Fitting a nanobody to 8-oxo-dGTP diphosphatase

This site on 8-oxo-dGTP diphosphatase from Pseudomonadota poses a problem of mixed chemistry. Acidic and basic side chains sit close together, so a charge that attracts one neighbour may repel the next. Around them, glycines expose bare backbone, while prolines and aromatic rings offer nonpolar surface.

The target sequence is: MVDHDFGGAKIALLYGGEVLVYLRDEKSGIPWPGCWDLPGGGREGDETPLACVQRETQEEFGIGVSAHQVLWQQRYAGIQPGYPPTWFMVGEITPAQIAAIRFGAEGQRWQMMPVGEFIQHPQGITHLRQRLAGYLERR

The starting nanobody, 115 residues long, is: QLQLVESGGGLVQAGGSMRLSCAASRNRNIDPWGWHRQAPGKQRELVAKIVRGSTDYADSVKGRFTISRDNTKNTVYLQMNSLKVEDTAVYYCAAALAQDYGMYWGQGTQVTVSS

Predicted complex (target, then binder):
């Protein structure tokens, strides 16, 4: 088994009890339409999980996440046997980075959202809410 | 977000052949890919899928349809031979990105097989 065999990665970027989230588009043909999502996405090429999160965060929010901002990461199994695993990360975001966000074309809007609100949000993506809640319970 | 665009549909006579294409908007490591179809008044059904190179087909199309992929073009194809009137349907491309735990769908392309 090789660590490069993964399909995507997501990161919960935290500051002051809040998490960086964005609202997915309300369009047919995508999973989780109109749901609150975290930065990240599908793997491109042979990038590492960290490189995947860095690329997606730069593309969607215009900010650079350094390795030192990542506090924790965990690999999760794919959606069924034979599917590649995914990575879930938790990191820190700075006030300077938040102020520098330039939201891209994908999604409706972004915000910093209280972590408790996201975890219990009926329109938050279910597995992301569960994974962030699990991290916080372990802390 | 991944976007899928189908092409290649249209009108064809029974016994004929047609190839459908589905291109993804991003150069992603997509797995699995699938083709589904929905005939008028029927539920959408799986036609063909490819998972890590392994293919699977609905019984009604085995031996007639072939799914294939071109990783360099981020595209999946459905080659349809020996078409029958009952193959008339809207054909949808489907793809998964592992981190989303769900399927992306194209808008569909109409295939009409005339007798």
């Amino acid at each position: 088994m090789v660590d490069h065999d993964f399909g995507g990665a997501k990161i919960a970027l935290l500051y002051g009890g809040e998490v960086l989230v964005y609202l997915r588009d309300e369009k047919s043909g995508i999973p989780w339409p109109g749901c609150w999502d975290l930065p990240g996405g599908g793997r491109e090429g042979d990038e590492t999980p960290l490189a995947c999160v860095q690329r997606e965060t730069q593309e969607e929010f215009g900010i650079g996440v350094s390795a030192h901002q990542v506090l924790w990461q965990q690999r999760y199994a794919g959606i069924q046997p034979g599917y590649p695993p995914t990575w879930f990360m938790v990191g820190e975001i700075t006030p300077a980075q938040i102020a520098a966000i330039r939201f891209g074309a994908e999604g409706q809007r972004w915000q910093m959202m209280p972590v408790g609100e996201f975890i219990q949000h009926p329109q938050g993506i279910t597995h992301l809410r569960q994974r962030l809640a699990g991290y916080l319970e372990r802390r | 977000q991944l976007q899928l665009v189908e092409s290649g549909g249209g009108l064809v006579q029974a016994g004929g052949s047609m190839r459908l294409s589905c291109a993804a908007s991003r150069n992603r490591n997509i797995d699995p890919w699938g083709w589904h179809r929905q005939a008028p008044g029927k539920q959408r059904e799986l036609v063909a899928k490819i998972v890590r190179g392994s293919t699977d087909y609905a019984d009604s199309v085995k031996g007639r349809f072939t799914i294939s992929r071109d990783n360099t073009k981020n595209t999946v194809y459905l080659q349809m031979n020996s078409l029958k009137v009952e193959d008339t349907a809207v054909y949808y491309c489907a793809a998964a990105l592992a981190q989303d735990y769900g399927m992306y769908w194209g808008q569909g392309t109409q295939v009409t097989v005339s007798s």

Both chains are numbered sequentially, without an antibody numbering scheme. All structures and binding outcomes here are computed predictions, with no measurements behind them. Each candidate is made from, and compared with, the best design so far, which we call the baseline.

Relative to the starting baseline, is Arg28Tyr/Tyr104Gln predicted to bind more tightly or more loosely? Neither; it about matches. In the binder's first recognition loop, CDR1, Tyr28 still rests against target Gly42 and Glu44 but gives up arginine's salt bridges to Glu44 and Glu56. It also removes a positive charge near target Arg55, which may offset that loss. In CDR3, Gln104 keeps contact with target Ile30 and loses Pro31. Neither edit is kept.

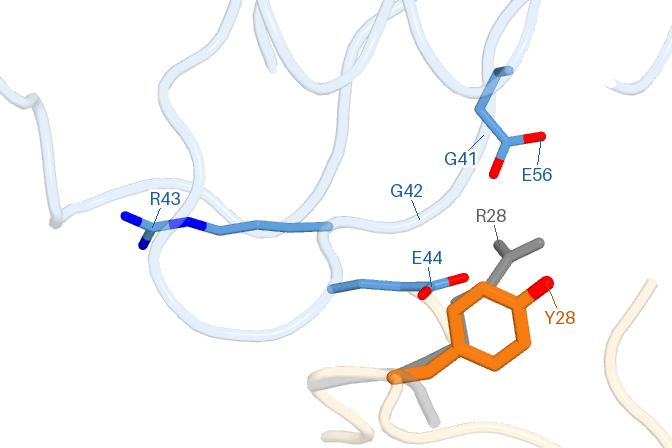
Arg28Tyr is shown with the old side chain in gray, the new one in orange, and target residues including Gly42, Glu44 and Glu56 in blue. The close-ups each come from a single predicted structure, whose polar contacts are dashed; some don't hold up in repeat predictions, and the text doesn't count them.

Does Arg26Tyr/Tyr104Phe favour binding or disfavour it? It is predicted to disfavour it strongly. In the baseline, binder Arg26 forms salt bridges with target Glu44, Glu59 and Glu106, and binder Tyr104 lies against target Ile30 and Pro31. The candidate cannot be placed reliably, so its contacts are unknown. Taking a cation away from an acidic cluster is a plausible cause, but the lost hydroxyl at binder position 104 could also matter. The baseline stands.

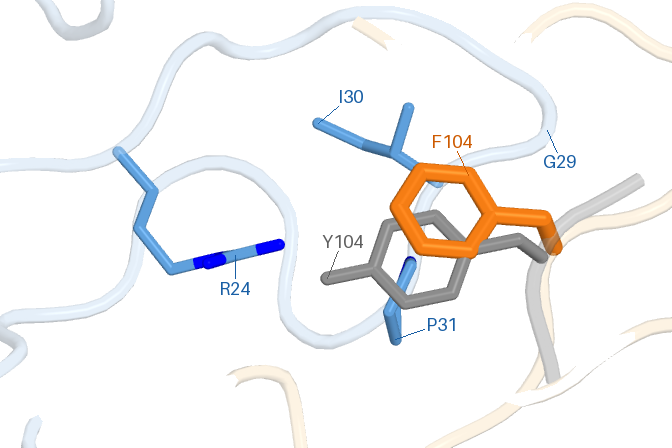
Tyr104Phe is shown beside target Arg24, Gly29, Ile30 and Pro31.

What is the expected affinity change for Arg52Leu/Gln99Ile? None to speak of. In CDR2, Leu52 loses the salt bridge to target Asp5 and the hydrogen bond to target Gly82, but touches both that glycine and neighbouring Tyr83. In CDR3, Ile99 loses a backbone hydrogen bond to target His127 and adds contact with target Ala9 and Thr86. Extra packing may compensate for the lost polar bonds. The pair is set aside.

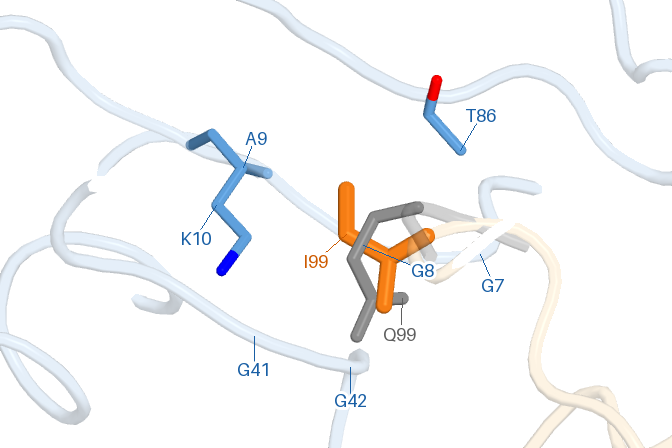
Gln99Ile is shown among target residues including Gly8, Ala9, Lys10, Gly41 and Thr86.

Does Asn29Arg damage the interface? No, binding is predicted to hold. This CDR1 residue keeps its backbone-to-backbone hydrogen bond with target Arg43, which needs no particular side chain. The arginine loses a bond to target Gly45 and leans against Arg43, where added contact may balance repulsion between like charges. The baseline keeps Asn29.

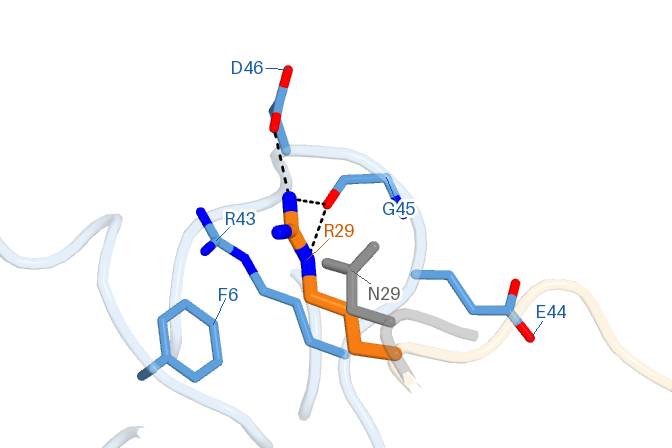
Asn29Arg is shown near target Phe6, Arg43, Glu44 and Gly45.

What's the likely effect of Arg28Phe/Met103Pro? A predicted gain in binding. Binder Phe28 keeps the packing against target Gly42 and Glu44, shedding both the salt bridges and the charge near target Arg55. CDR3 position 103 only grazes the target before and after, though proline may stiffen the loop. Elsewhere, binder Asp100 gains a salt bridge to target Arg24, while binder Tyr101 loses some contact. Neither edit can be credited alone, and both enter the new baseline.

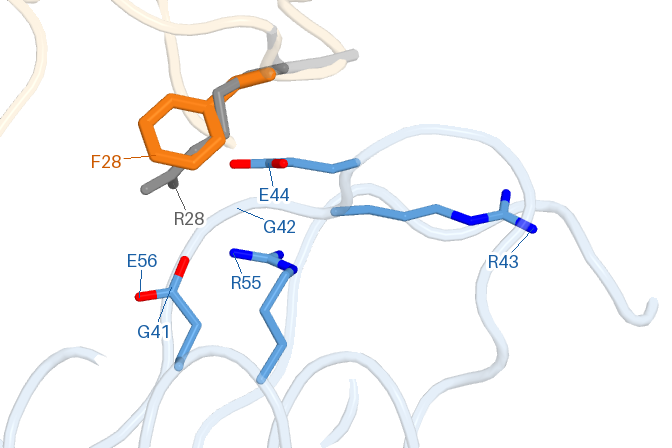
Arg28Phe is shown with target Gly42, Glu44, Arg55 and Glu56.

Does Tyr101Asn make the binder less effective? No, it is predicted to be about equally effective. The smaller CDR3 side chain still touches target Ile79 and His127, although the hydrogen bond to target Arg131 disappears, as does binder Asp100's salt bridge. The ring and these bonds therefore seem dispensable here. With no gain, Tyr101 stays.

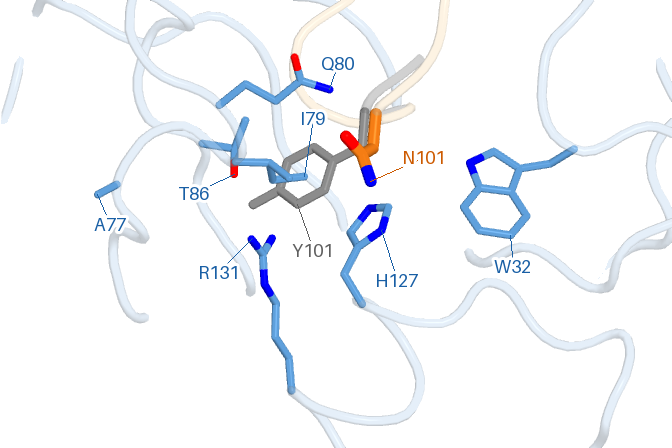
Tyr101Asn is shown with target residues including Ile79, His127 and Arg131.

Is Arg52Tyr/Tyr104Asn a tighter or a looser binder than the baseline? Much looser, by prediction. The edits remove the side chains through which binder Arg52 pairs with target Asp5 and binder Tyr104 covers target Ile30 and Pro31. In this baseline, that tyrosine also hydrogen-bonds to target Arg24. No dependable bound structure emerges to show which loss matters more, and both edits are dropped.

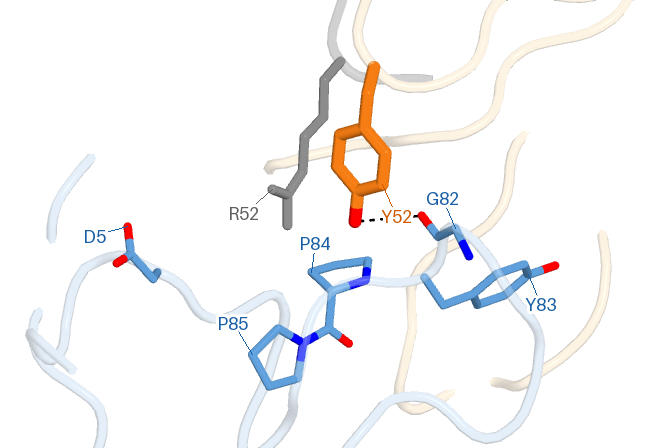
Arg52Tyr is shown beside target Asp5, Gly82, Tyr83 and Pro84.

Does Phe28Leu/Asp100Phe favour binding or disfavour it? It heavily disfavours predicted binding. Binder Leu28 touches the same target residues as phenylalanine did. In CDR3, Phe100 lies against target Arg24, Pro31 and Trp32, but lacks aspartate's salt bridge to the arginine and backbone hydrogen bond to the tryptophan. A bulky ring may suit this partly polar spot poorly, though the leucine could share the blame. Neither is retained.

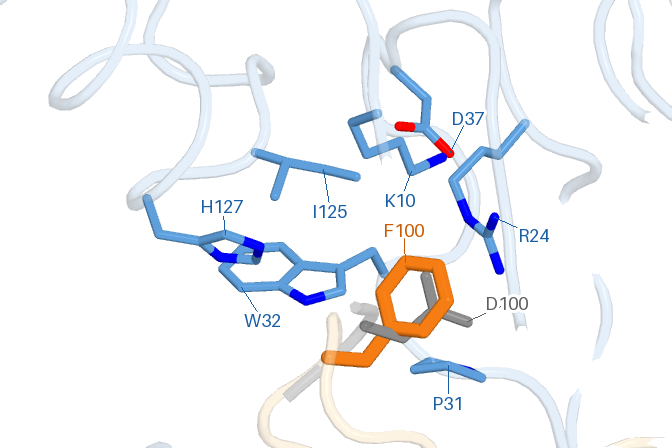
Asp100Phe is shown among target residues including Arg24, Pro31, Trp32 and Asp37.

What is the expected affinity change for Tyr104Asn alone? A decrease. Asparagine scarcely reaches the target loop from Gly29 to Pro31, and target Arg24 loses both its hydrogen bond to this position and its salt bridge to binder Asp100. Since the longer glutamine was tolerated in an earlier pair, reach may matter more than aromaticity. Tyr104 remains in the baseline.

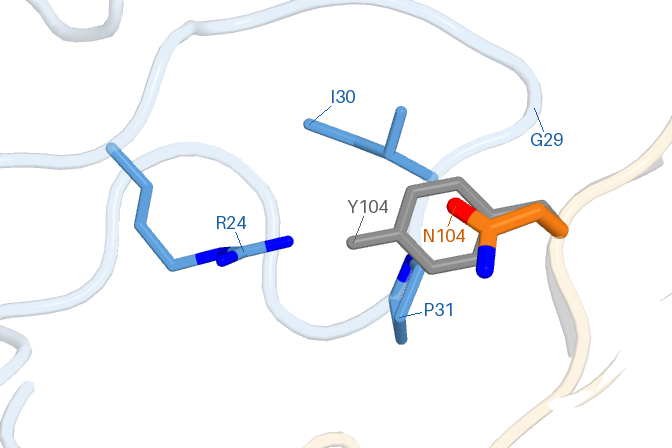
Tyr104Asn is shown with target Arg24, Gly29, Ile30 and Pro31.

Does Asp100Arg/Tyr101Arg damage the interface? Yes, predicted binding suffers badly. In the baseline, these binder positions interact with target Arg24 and Arg131 respectively, so the edits would put long, positive side chains near like charges. Repulsion or crowding is a reasonable inference, but the candidate's placement is too uncertain to confirm either. The baseline is unchanged.

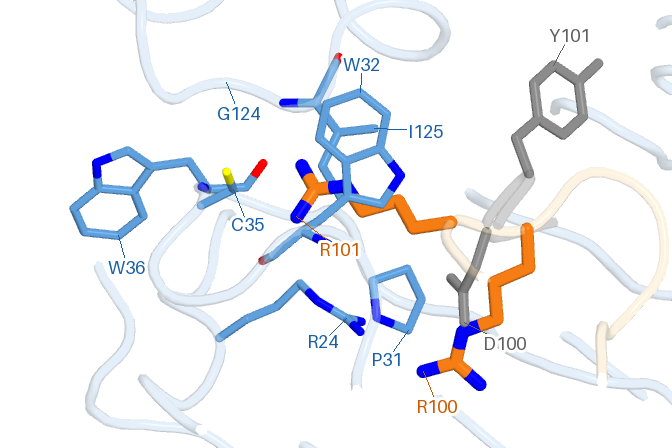
Asp100Arg/Tyr101Arg is laid onto the baseline's pose, near target Arg24, Pro31, Trp32 and Ile125.

What's the likely effect of Gln99Met/Tyr104Leu? A large predicted loss in binding. Binder Gln99 normally fits against target Gly8, Lys10 and Gly41, while binder Tyr104 combines packing with its bond to target Arg24. Both replacements remove polar groups, and the modelled complex is unreliable. Isoleucine was tolerated at binder position 99 in another pair, so lost polarity there is not an obvious explanation. The cause remains unresolved, and the pair is discarded.

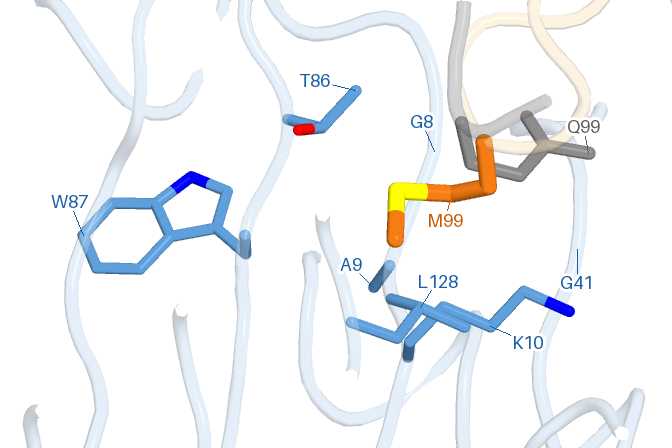
Gln99Met is shown with target residues including Gly8, Lys10, Gly41 and Thr86.

Does Ala98Tyr make the binder less effective? Yes, according to the prediction. This CDR3 alanine fits against target Gly7 and Pro84. Tyrosine leaves the proline and reaches target Gly8, Gly42 and Thr86, but binder Gln99 loses contact with target Gly41, and binder Tyr101 loses its bond to target Arg131. The ring seems to make room at its neighbours' expense, so alanine stays.

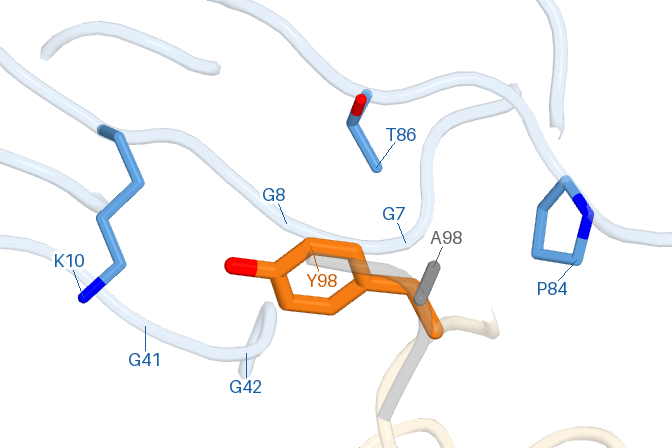
Ala98Tyr is shown among target Gly7, Gly8, Gly42, Pro84 and Thr86.

Is Arg52Phe a tighter or a looser binder than the baseline? It is predicted to be far looser. Phenylalanine cannot form arginine's salt bridge to target Asp5, and no trustworthy binding arrangement is found. Yet leucine also gave up that bridge, in a paired edit on the starting design, without a net penalty. The ring's bulk or shape may therefore be the trouble, although the contacts cannot establish this. Arg52 is retained.

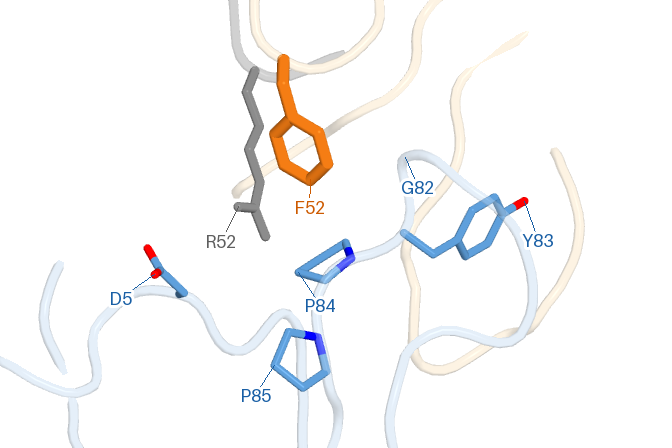
Arg52Phe is shown near target Asp5 and the loop from Gly82 to Pro85.

Does Ala96Phe favour binding or disfavour it? It strongly favours predicted binding. Alanine at this CDR3 position makes no consistent target contact, whereas phenylalanine reaches target Ile79 and Tyr83. The ring probably fills unused space against these largely nonpolar side chains, and unlike the tyrosine at binder position 98, it costs no existing contacts. This candidate becomes the baseline.

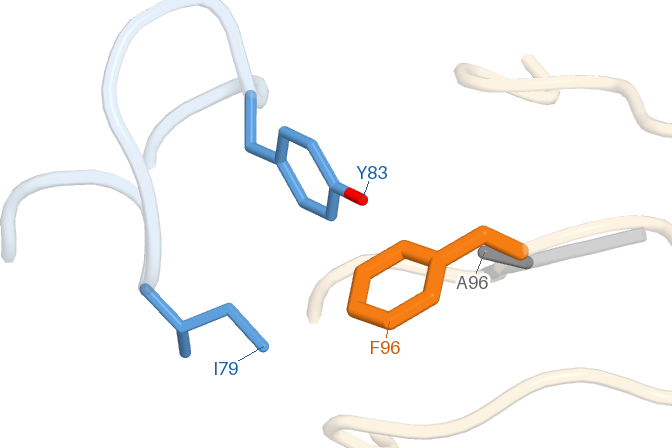
Ala96Phe is shown beside target Ile79 and Tyr83.

What is the expected affinity change for Asn29Gln? An increase. Binder Gln29 preserves the backbone hydrogen bond with target Arg43, but exchanges packing on that residue and a bond to target Gly45 for contact with target Gly7. The longer neutral side chain may fit more comfortably, though this exchange does not clearly explain the gain. The edit is kept.

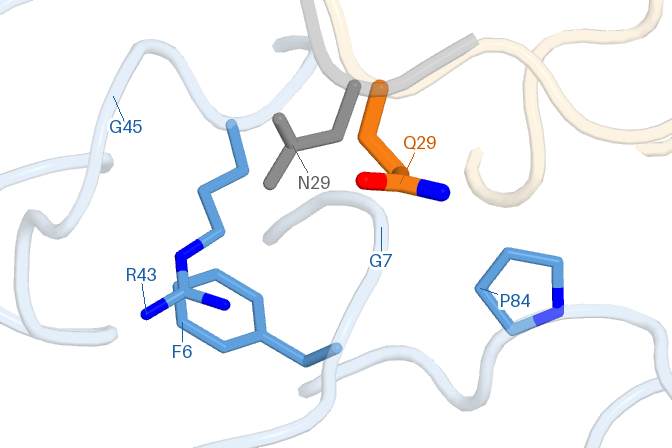
Asn29Gln is shown with target Phe6, Gly7, Arg43, Gly45 and Pro84.

The best design in the series is thus Arg28Phe/Asn29Gln/Ala96Phe/Met103Pro. It is predicted to bind far better than the start, with a confidently modelled interface.

Its sequence is: QLQLVESGGGLVQAGGSMRLSCAASRNFQIDPWGWHRQAPGKQRELVAKIVRGSTDYADSVKGRFTISRDNTKNTVYLQMNSLKVEDTAVYYCAAFLAQDYGPYWGQGTQVTVSS

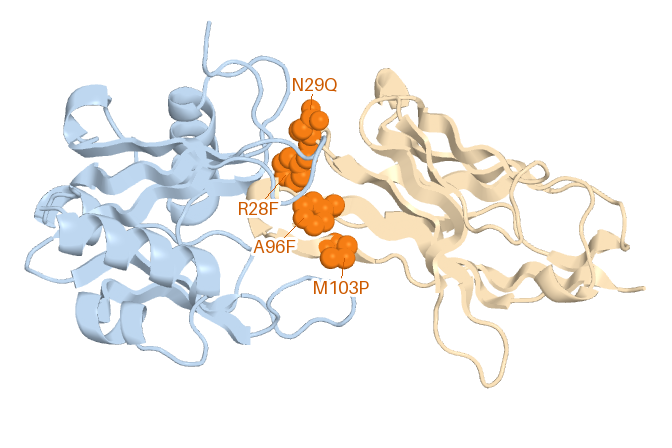
The final complex shows the target in pale blue and the binder in pale orange, with side chains that differ from the start as orange spheres.

For this target, the predictions most clearly favour a large hydrophobic side chain at binder position 96, against target Ile79 and Tyr83. They also favour neutral glutamine at binder position 29, with its backbone bonded to target Arg43, and the binder pair Phe28 and Pro103, whose aromatic ring rests on target Gly42 and Glu44.

Around these, they favour keeping binder position 98 small and position 104 long enough to reach target Ile30, as tyrosine does. Binder Arg52 suits target Asp5, although leucine appears tolerable. Binder Arg26 by the target's glutamates and binder Asp100 by target Trp32 also look worth preserving, though that evidence comes only from paired edits. Binder positions 99 and 101 show some latitude, accepting isoleucine (in a pair) and asparagine respectively.

The predictions argue against aromatic rings at binder positions 52 and 98, a short side chain at 104 and, less certainly, a ring at 100 or arginines at both 100 and 101. Added bulk appears to pay where it meets free nonpolar surface and leaves neighbouring contacts intact.